# Fitting a helical minibinder to an ascorbate-specific PTS EIIA component

The site on this target, the ascorbate-specific PTS system EIIA component from Bifidobacteriaceae, posed a problem of mixed chemistry. Nonpolar side chains lay beside histidines, charged residues and exposed backbone, so a binder had to cover greasy surface without stranding polar groups. All structures and binding outcomes described here were computed, not measured.

Target sequence: MSYFQPNGMLYVDQVSDWREAVDLVTRPLLDAGTIERGYVDAIKTSIASPGGTYIDLGGGVALAHARPESGVVSTSLSVLRVGKPFLLADDEAHPINTMFCLAAKDSNAHIDLMQSLALLLTDSGKLAALNASSNVDELAAALA

Starting binder: DDEDEDEFEEKLFEAMREKIEKMSRDELDRFRYIIYSMMGSVEKREDDDDYEDLLEYLKKMYKLVVAAERKRR

The binder had 73 residues. Its first helix lay along the target from N108 to L119. The second ran from target T122 across A118, M114 and L57 to H65 and R67, and the third met target S107, H110, I111 and Q115. Each mutant was made from, and compared with, the best design so far, called the parent.

## 1. E5Y/F31Y/I35F/R45L

This mutant was predicted to impair binding. Binder Y31 kept the phenylalanine's packing and added a hydrogen bond to target Q115, F35 settled against target A118, and Y5 remained peripheral. L45 packed along target H65, A66 and R67 but gave up the arginine's hydrogen bonds to S46 and the H65 backbone. Binder M38 also lost target A118, perhaps through crowding, though no single mutation could be blamed. The starting design remained the parent.

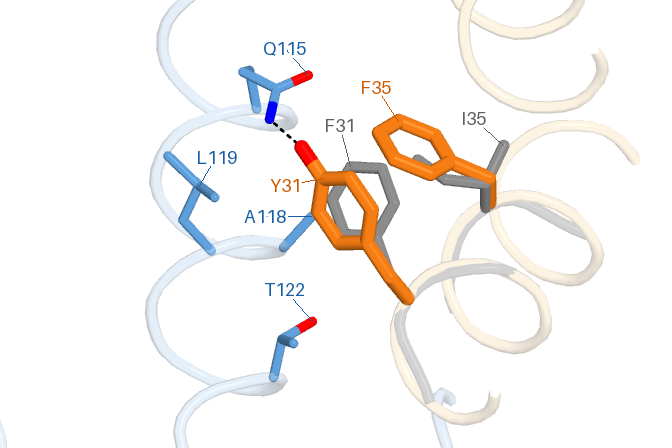
F31Y and I35F near target Q115, A118, L119 and T122, with old side chains in gray, new ones in orange and target residues in blue. In every panel, a dashed line is a polar contact in that particular model; the text counts only contacts that most of the models share.

## 2. M16L/E27Q/R30E/Y57R

These mutations were predicted to be strongly deleterious, and no reliable binding mode emerged. In the parent, binder E27 and R30 met target T122, while M16 and Y57 both touched target Q115. Reversing the charge at position 30 removed a donor to the T122 backbone, one plausible cause among several.

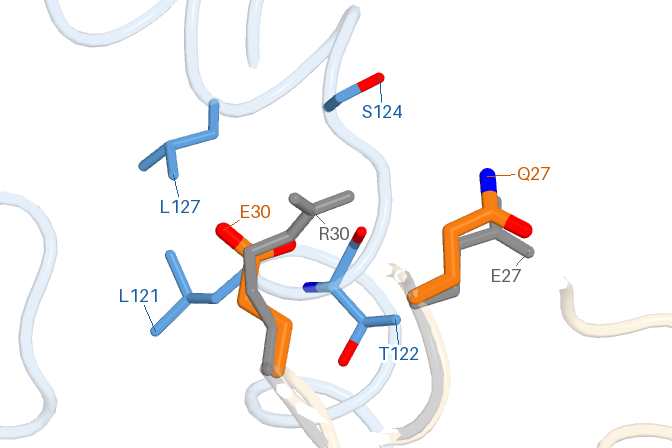
E27Q and R30E laid onto the earlier design's pose, beside target L121, T122, S124 and L127.

## 3. R30F

R30F alone was predicted to impair binding severely, leaving the binder without a credible placement. The arginine had hydrogen-bonded to the backbone of target T122 and rested against S124. A phenyl ring has no donor, which suggested that this polar edge needed a hydrogen-bonding partner more than nonpolar bulk.

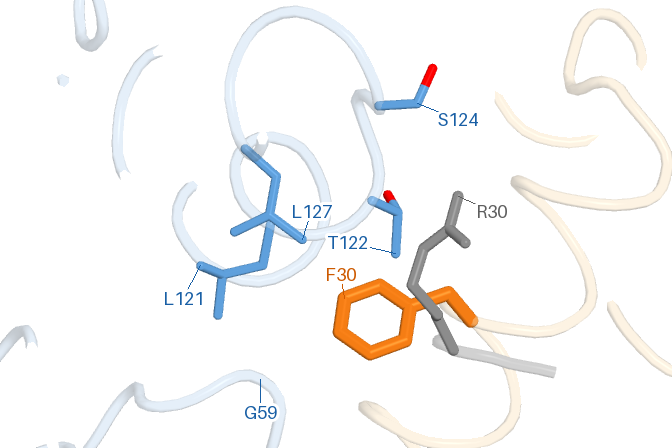
R30F with target G59, L121, T122, S124 and L127.

## 4. M16K

M16K was predicted to be deleterious. The lysine touched target Q115 and L119 just as the methionine had, so the penalty may have come from placing a charge beside the leucine. Elsewhere, binder M61 reached target Q115, and binder R45 lost its hydrogen bond to the target's H65 backbone.

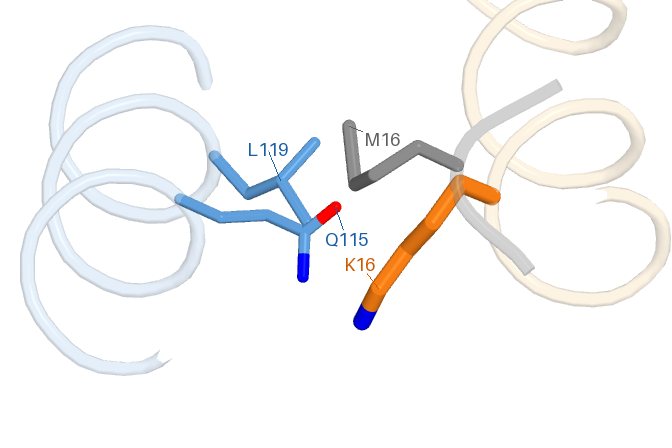
M16K beside target Q115 and L119.

## 5. F31V/S41Y/R45H/D48H

The combination was predicted to impair binding sharply. Binder V31 retained target T122 but fell short of A118 and L119. Y41 bonded to the backbone of target H65, replacing the serine's bond to that histidine. H45 only grazed target S46 and R67, and H48 removed an acid from beside target E69. Lost packing and hydrogen bonds probably outweighed that electrostatic relief.

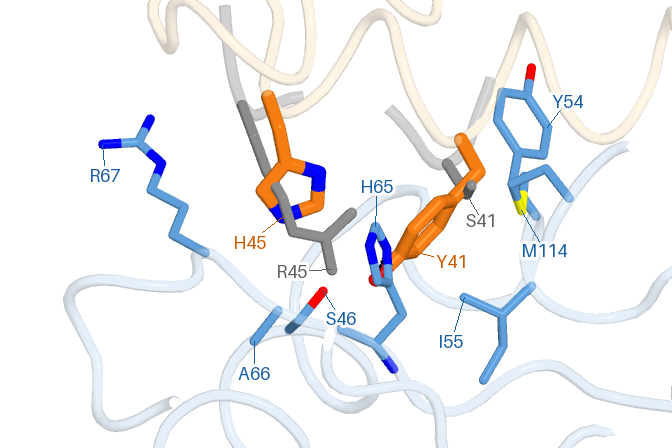
S41Y and R45H among target S46, Y54, I55, H65, A66, R67 and M114.

## 6. F8Y/I34L/G40V/R45M

This set was predicted to be deleterious. Binder Y8 still lay on target N108, L34 still covered target A118 and L121, and V40 gained contact with target Y54. M45 packed on target H65 without the arginine's hydrogen bonds, and binder Y33 came away from target L57. The cost could not be assigned to one mutation.

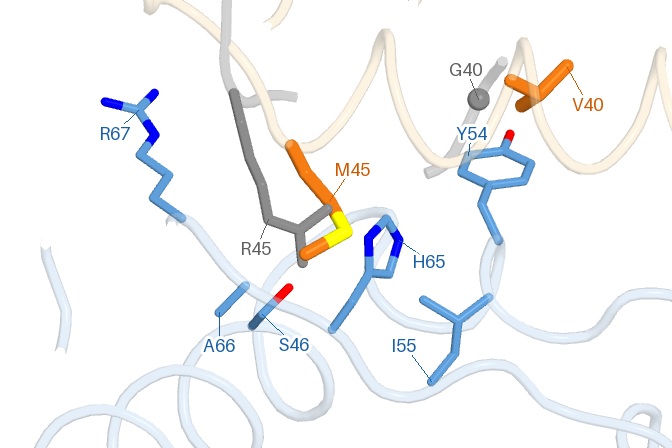
R45M and G40V near target S46, Y54, I55, H65, A66 and R67.

## 7. S37D/V42F/D50S/Y57E

Together these were predicted to be highly deleterious, with no dependable model of the complex. Binder S37 had faced target L57, and binder Y57 had covered target I111 while bonding to Q115, so both new acids were aimed at nonpolar surface. F42 may also have crowded target M114, where valine had fitted. D50S shortened a side chain that had touched target S107.

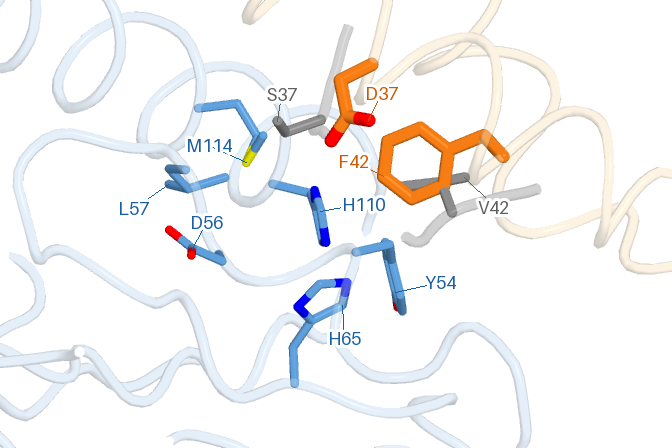
S37D and V42F with target Y54, D56, L57, H65, H110 and M114.

## 8. R30E/F31Y/M38I/R45L

This mutant was predicted to impair binding greatly and could not be placed with confidence. Like the earlier mutants lacking binder R30, it had lost the donor to target T122. In addition, a shorter, branched isoleucine may have been unable to span target L57, M114 and A118 as M38 had. The effects of F31Y and R45L could not be separated from these.

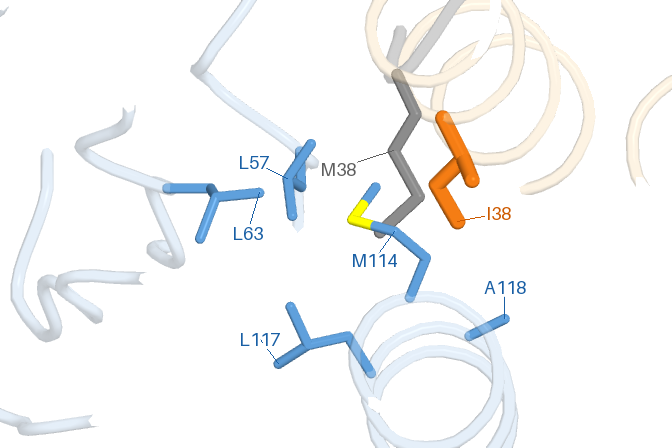
M38I among target L57, L63, M114, L117 and A118.

## 9. G40L

G40L was predicted to be neutral. The leucine packed on target Y54, which the glycine had scarcely reached, but extra contact there apparently added little. The parent was kept.

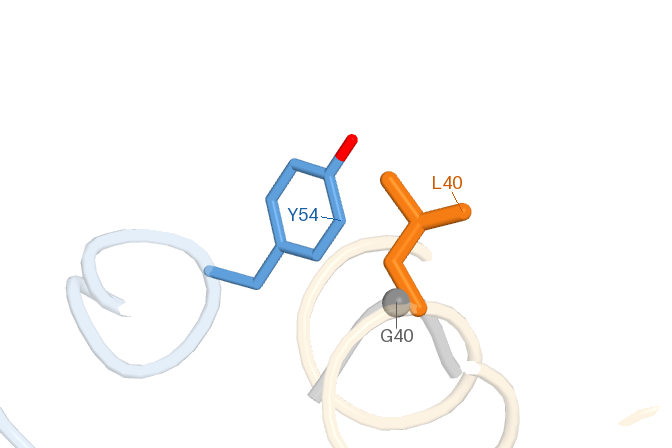
G40L beside target Y54.

## 10. M16V/K19V/I34W/Y57W

These mutations were predicted to be strongly deleterious, and the binder adopted a different pose. Binder W34 left the isoleucine's site on target A118 and L121 for Y54, L63, H65, H110 and M114. V19 moved from target L119 to L57, V16 only brushed target A118, and W57 lay on target M114 and Q115. The tryptophans may have been too bulky for the original arrangement.

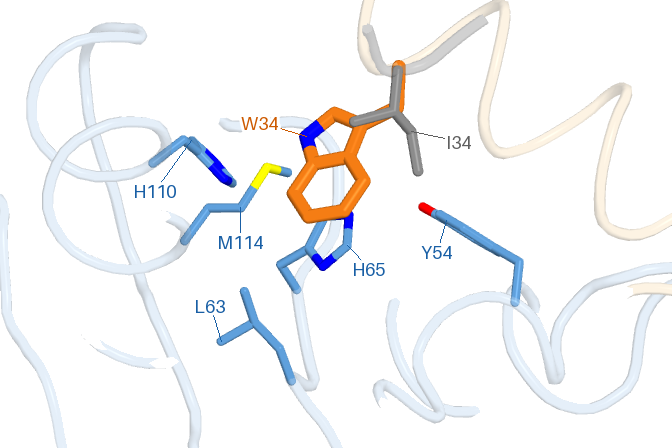
I34W, with the old binder laid onto the new pose, near target Y54, L63, H65, H110 and M114.

## 11. D50H

D50H was predicted to improve binding. The aspartate had packed only on target S107, whereas the histidine lay against P68, D106, S107 and H110 and hydrogen-bonded to H110. Its polar ring probably filled this recess better, and removing a negative charge near target D106 may have helped. The gain came despite binder R45 losing its hydrogen bonds and F31 losing target L119. This mutant became the parent.

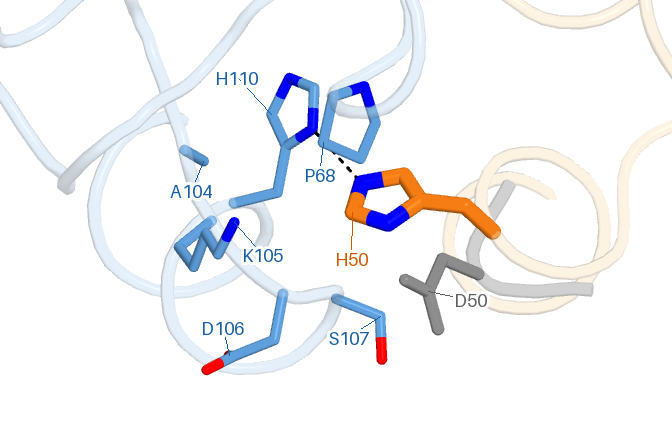
D50H with target P68, A104, K105, D106, S107 and H110.

## 12. E5S/E9Q/Y51M/Y57R

The net effect was predicted to be neutral. Binder S5 lost the backbone hydrogen bond that E5 had made to target N108, but Q9 and R57 each bonded to that asparagine. R57 kept target I111 while giving up Q115, and M51 covered target A66 and R67 as the tyrosine had. Gains and losses seemed to balance, and the D50H parent stayed.

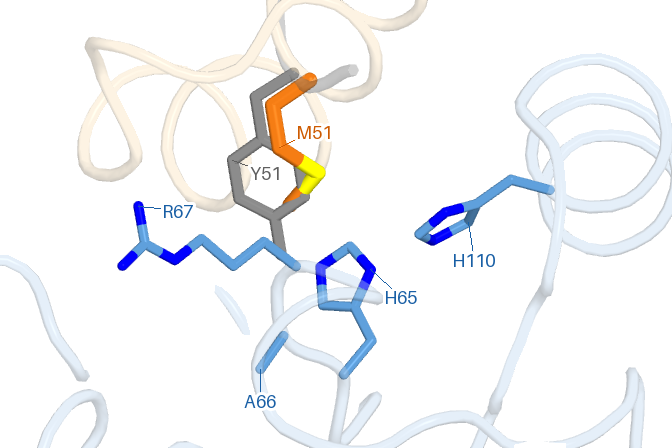
Y51M near target H65, A66, R67 and H110.

## 13. S41G

S41G was predicted to impair binding. The serine had packed on target Y54 and hydrogen-bonded to H65, while the glycine made no such bond and hardly touched Y54. Glycine also tends to destabilize helices, so the loss may have reflected both the missing hydroxyl and a looser backbone.

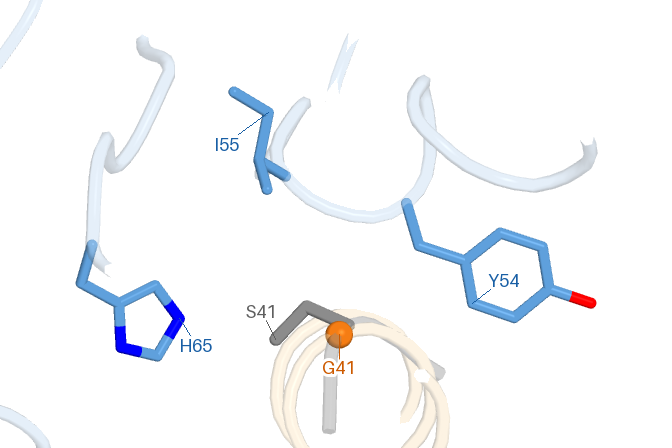
S41G beside target Y54, I55 and H65.

## 14. E27A/K44H/Y51L/L54V

This combination was predicted to leave binding about unchanged and was not carried forward. Binder A27 largely withdrew from target T122, and H44 exchanged a hydrogen bond to the target's P50 backbone for packing on target G51. Binder L51 kept target R67 but not A66, while V54 traded target M114 for I111. These positions appeared to tolerate smaller side chains, at least together.

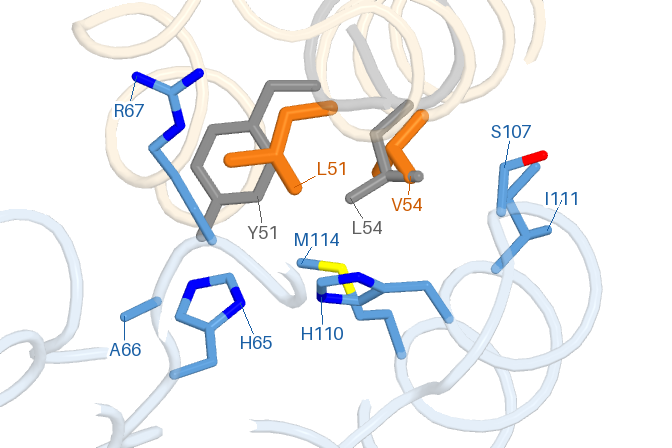
L54V and Y51L with target H65, A66, R67, S107, H110, I111 and M114.

## 15. E5T/M16A/R45L/Y51L

This mutant was predicted to be beneficial and became the parent. Binder R45 had been sitting near the like charge of target R67, and L45 instead packed on H65 and A66. Binder L51 shifted from target A66 to P68 while keeping R67. A16 retained target Q115 but not L119, T5 lost the bond to target N108, and binder D48 lost a salt bridge to target R67.

Relief of repulsion and a better fit of the paired leucines were plausible explanations. Neither leucine was tested alone, however, and R45L had also appeared in poorer mutants, where the arginine it replaced was still hydrogen-bonded.

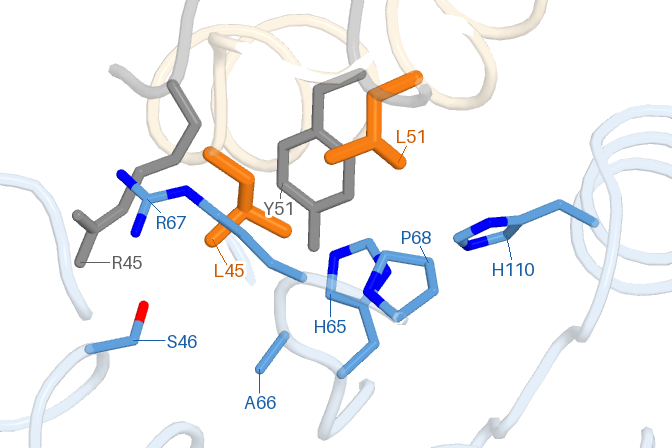
Y51L and R45L near target S46, H65, A66, R67, P68 and H110.

## 16. E46M

E46M was predicted to be strongly deleterious. Both glutamate and methionine at this binder loop position made only glancing contact with target R67, so the contacts did not explain the result.

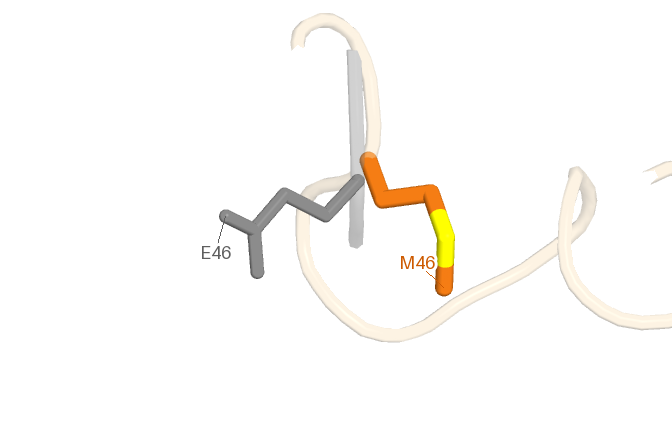
E46M, with no target residue close enough to be drawn.

## 17. E27V/F31D/K44R/L45F

These mutations were predicted to impair binding severely, and no trustworthy pose remained. F31D put a carboxylate where a ring had covered target A118, L119 and T122, a likely liability. The larger R44 and F45 may have disturbed the lysine's hydrogen bonds to target S46, S49 and P50 and the leucine's fit on H65 and A66. V27 replaced an acid near target D123, but any benefit was hidden.

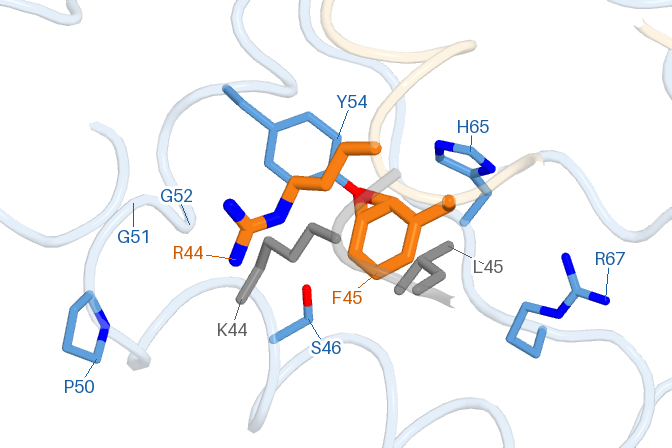
K44R and L45F with target S46, P50, G51, G52, Y54, H65 and R67.

## The best design and what the target wants

The best design was mutant 15, carrying E5T/M16A/R45L/D50H/Y51L. It was predicted to bind far better than the starting design, with a confidently modelled interface.

Final binder: DDEDTDEFEEKLFEAAREKIEKMSRDELDRFRYIIYSMMGSVEKLEDDDHLEDLLEYLKKMYKLVVAAERKRR

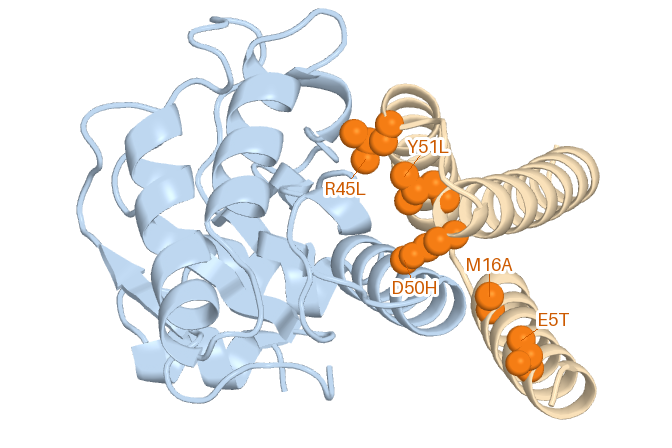
The final complex, with the target in pale blue, the binder in pale orange and side chains that differ from the start as orange spheres.

The predictions favored a nonpolar center, with binder F31, I34, M38 and V42 covering target L57, M114, A118, L119 and L121, flanked by L12, L54 and Y57 around target I111. Mutants that put acids or much larger rings into this region fared poorly, although each carried other changes.

Single mutations gave the clearest guidance. They favored arginine at binder position 30 for the target's T122 backbone, serine at 41 for target H65, and histidine at 50 for the recess by target D106 and H110. Alongside H50, leucines at binder 45 and 51 suited target H65 through P68, as part of a combined change. Binder position 16 accepted methionine or, in that combination, alanine, while added bulk at 40 brought no gain.

The predictions argued against lysine at binder 16, glycine at 41, methionine in place of E46 and, most consistently, replacing R30. They favored uncharged packing in the middle of the site, held by well-placed hydrogen bonds around it.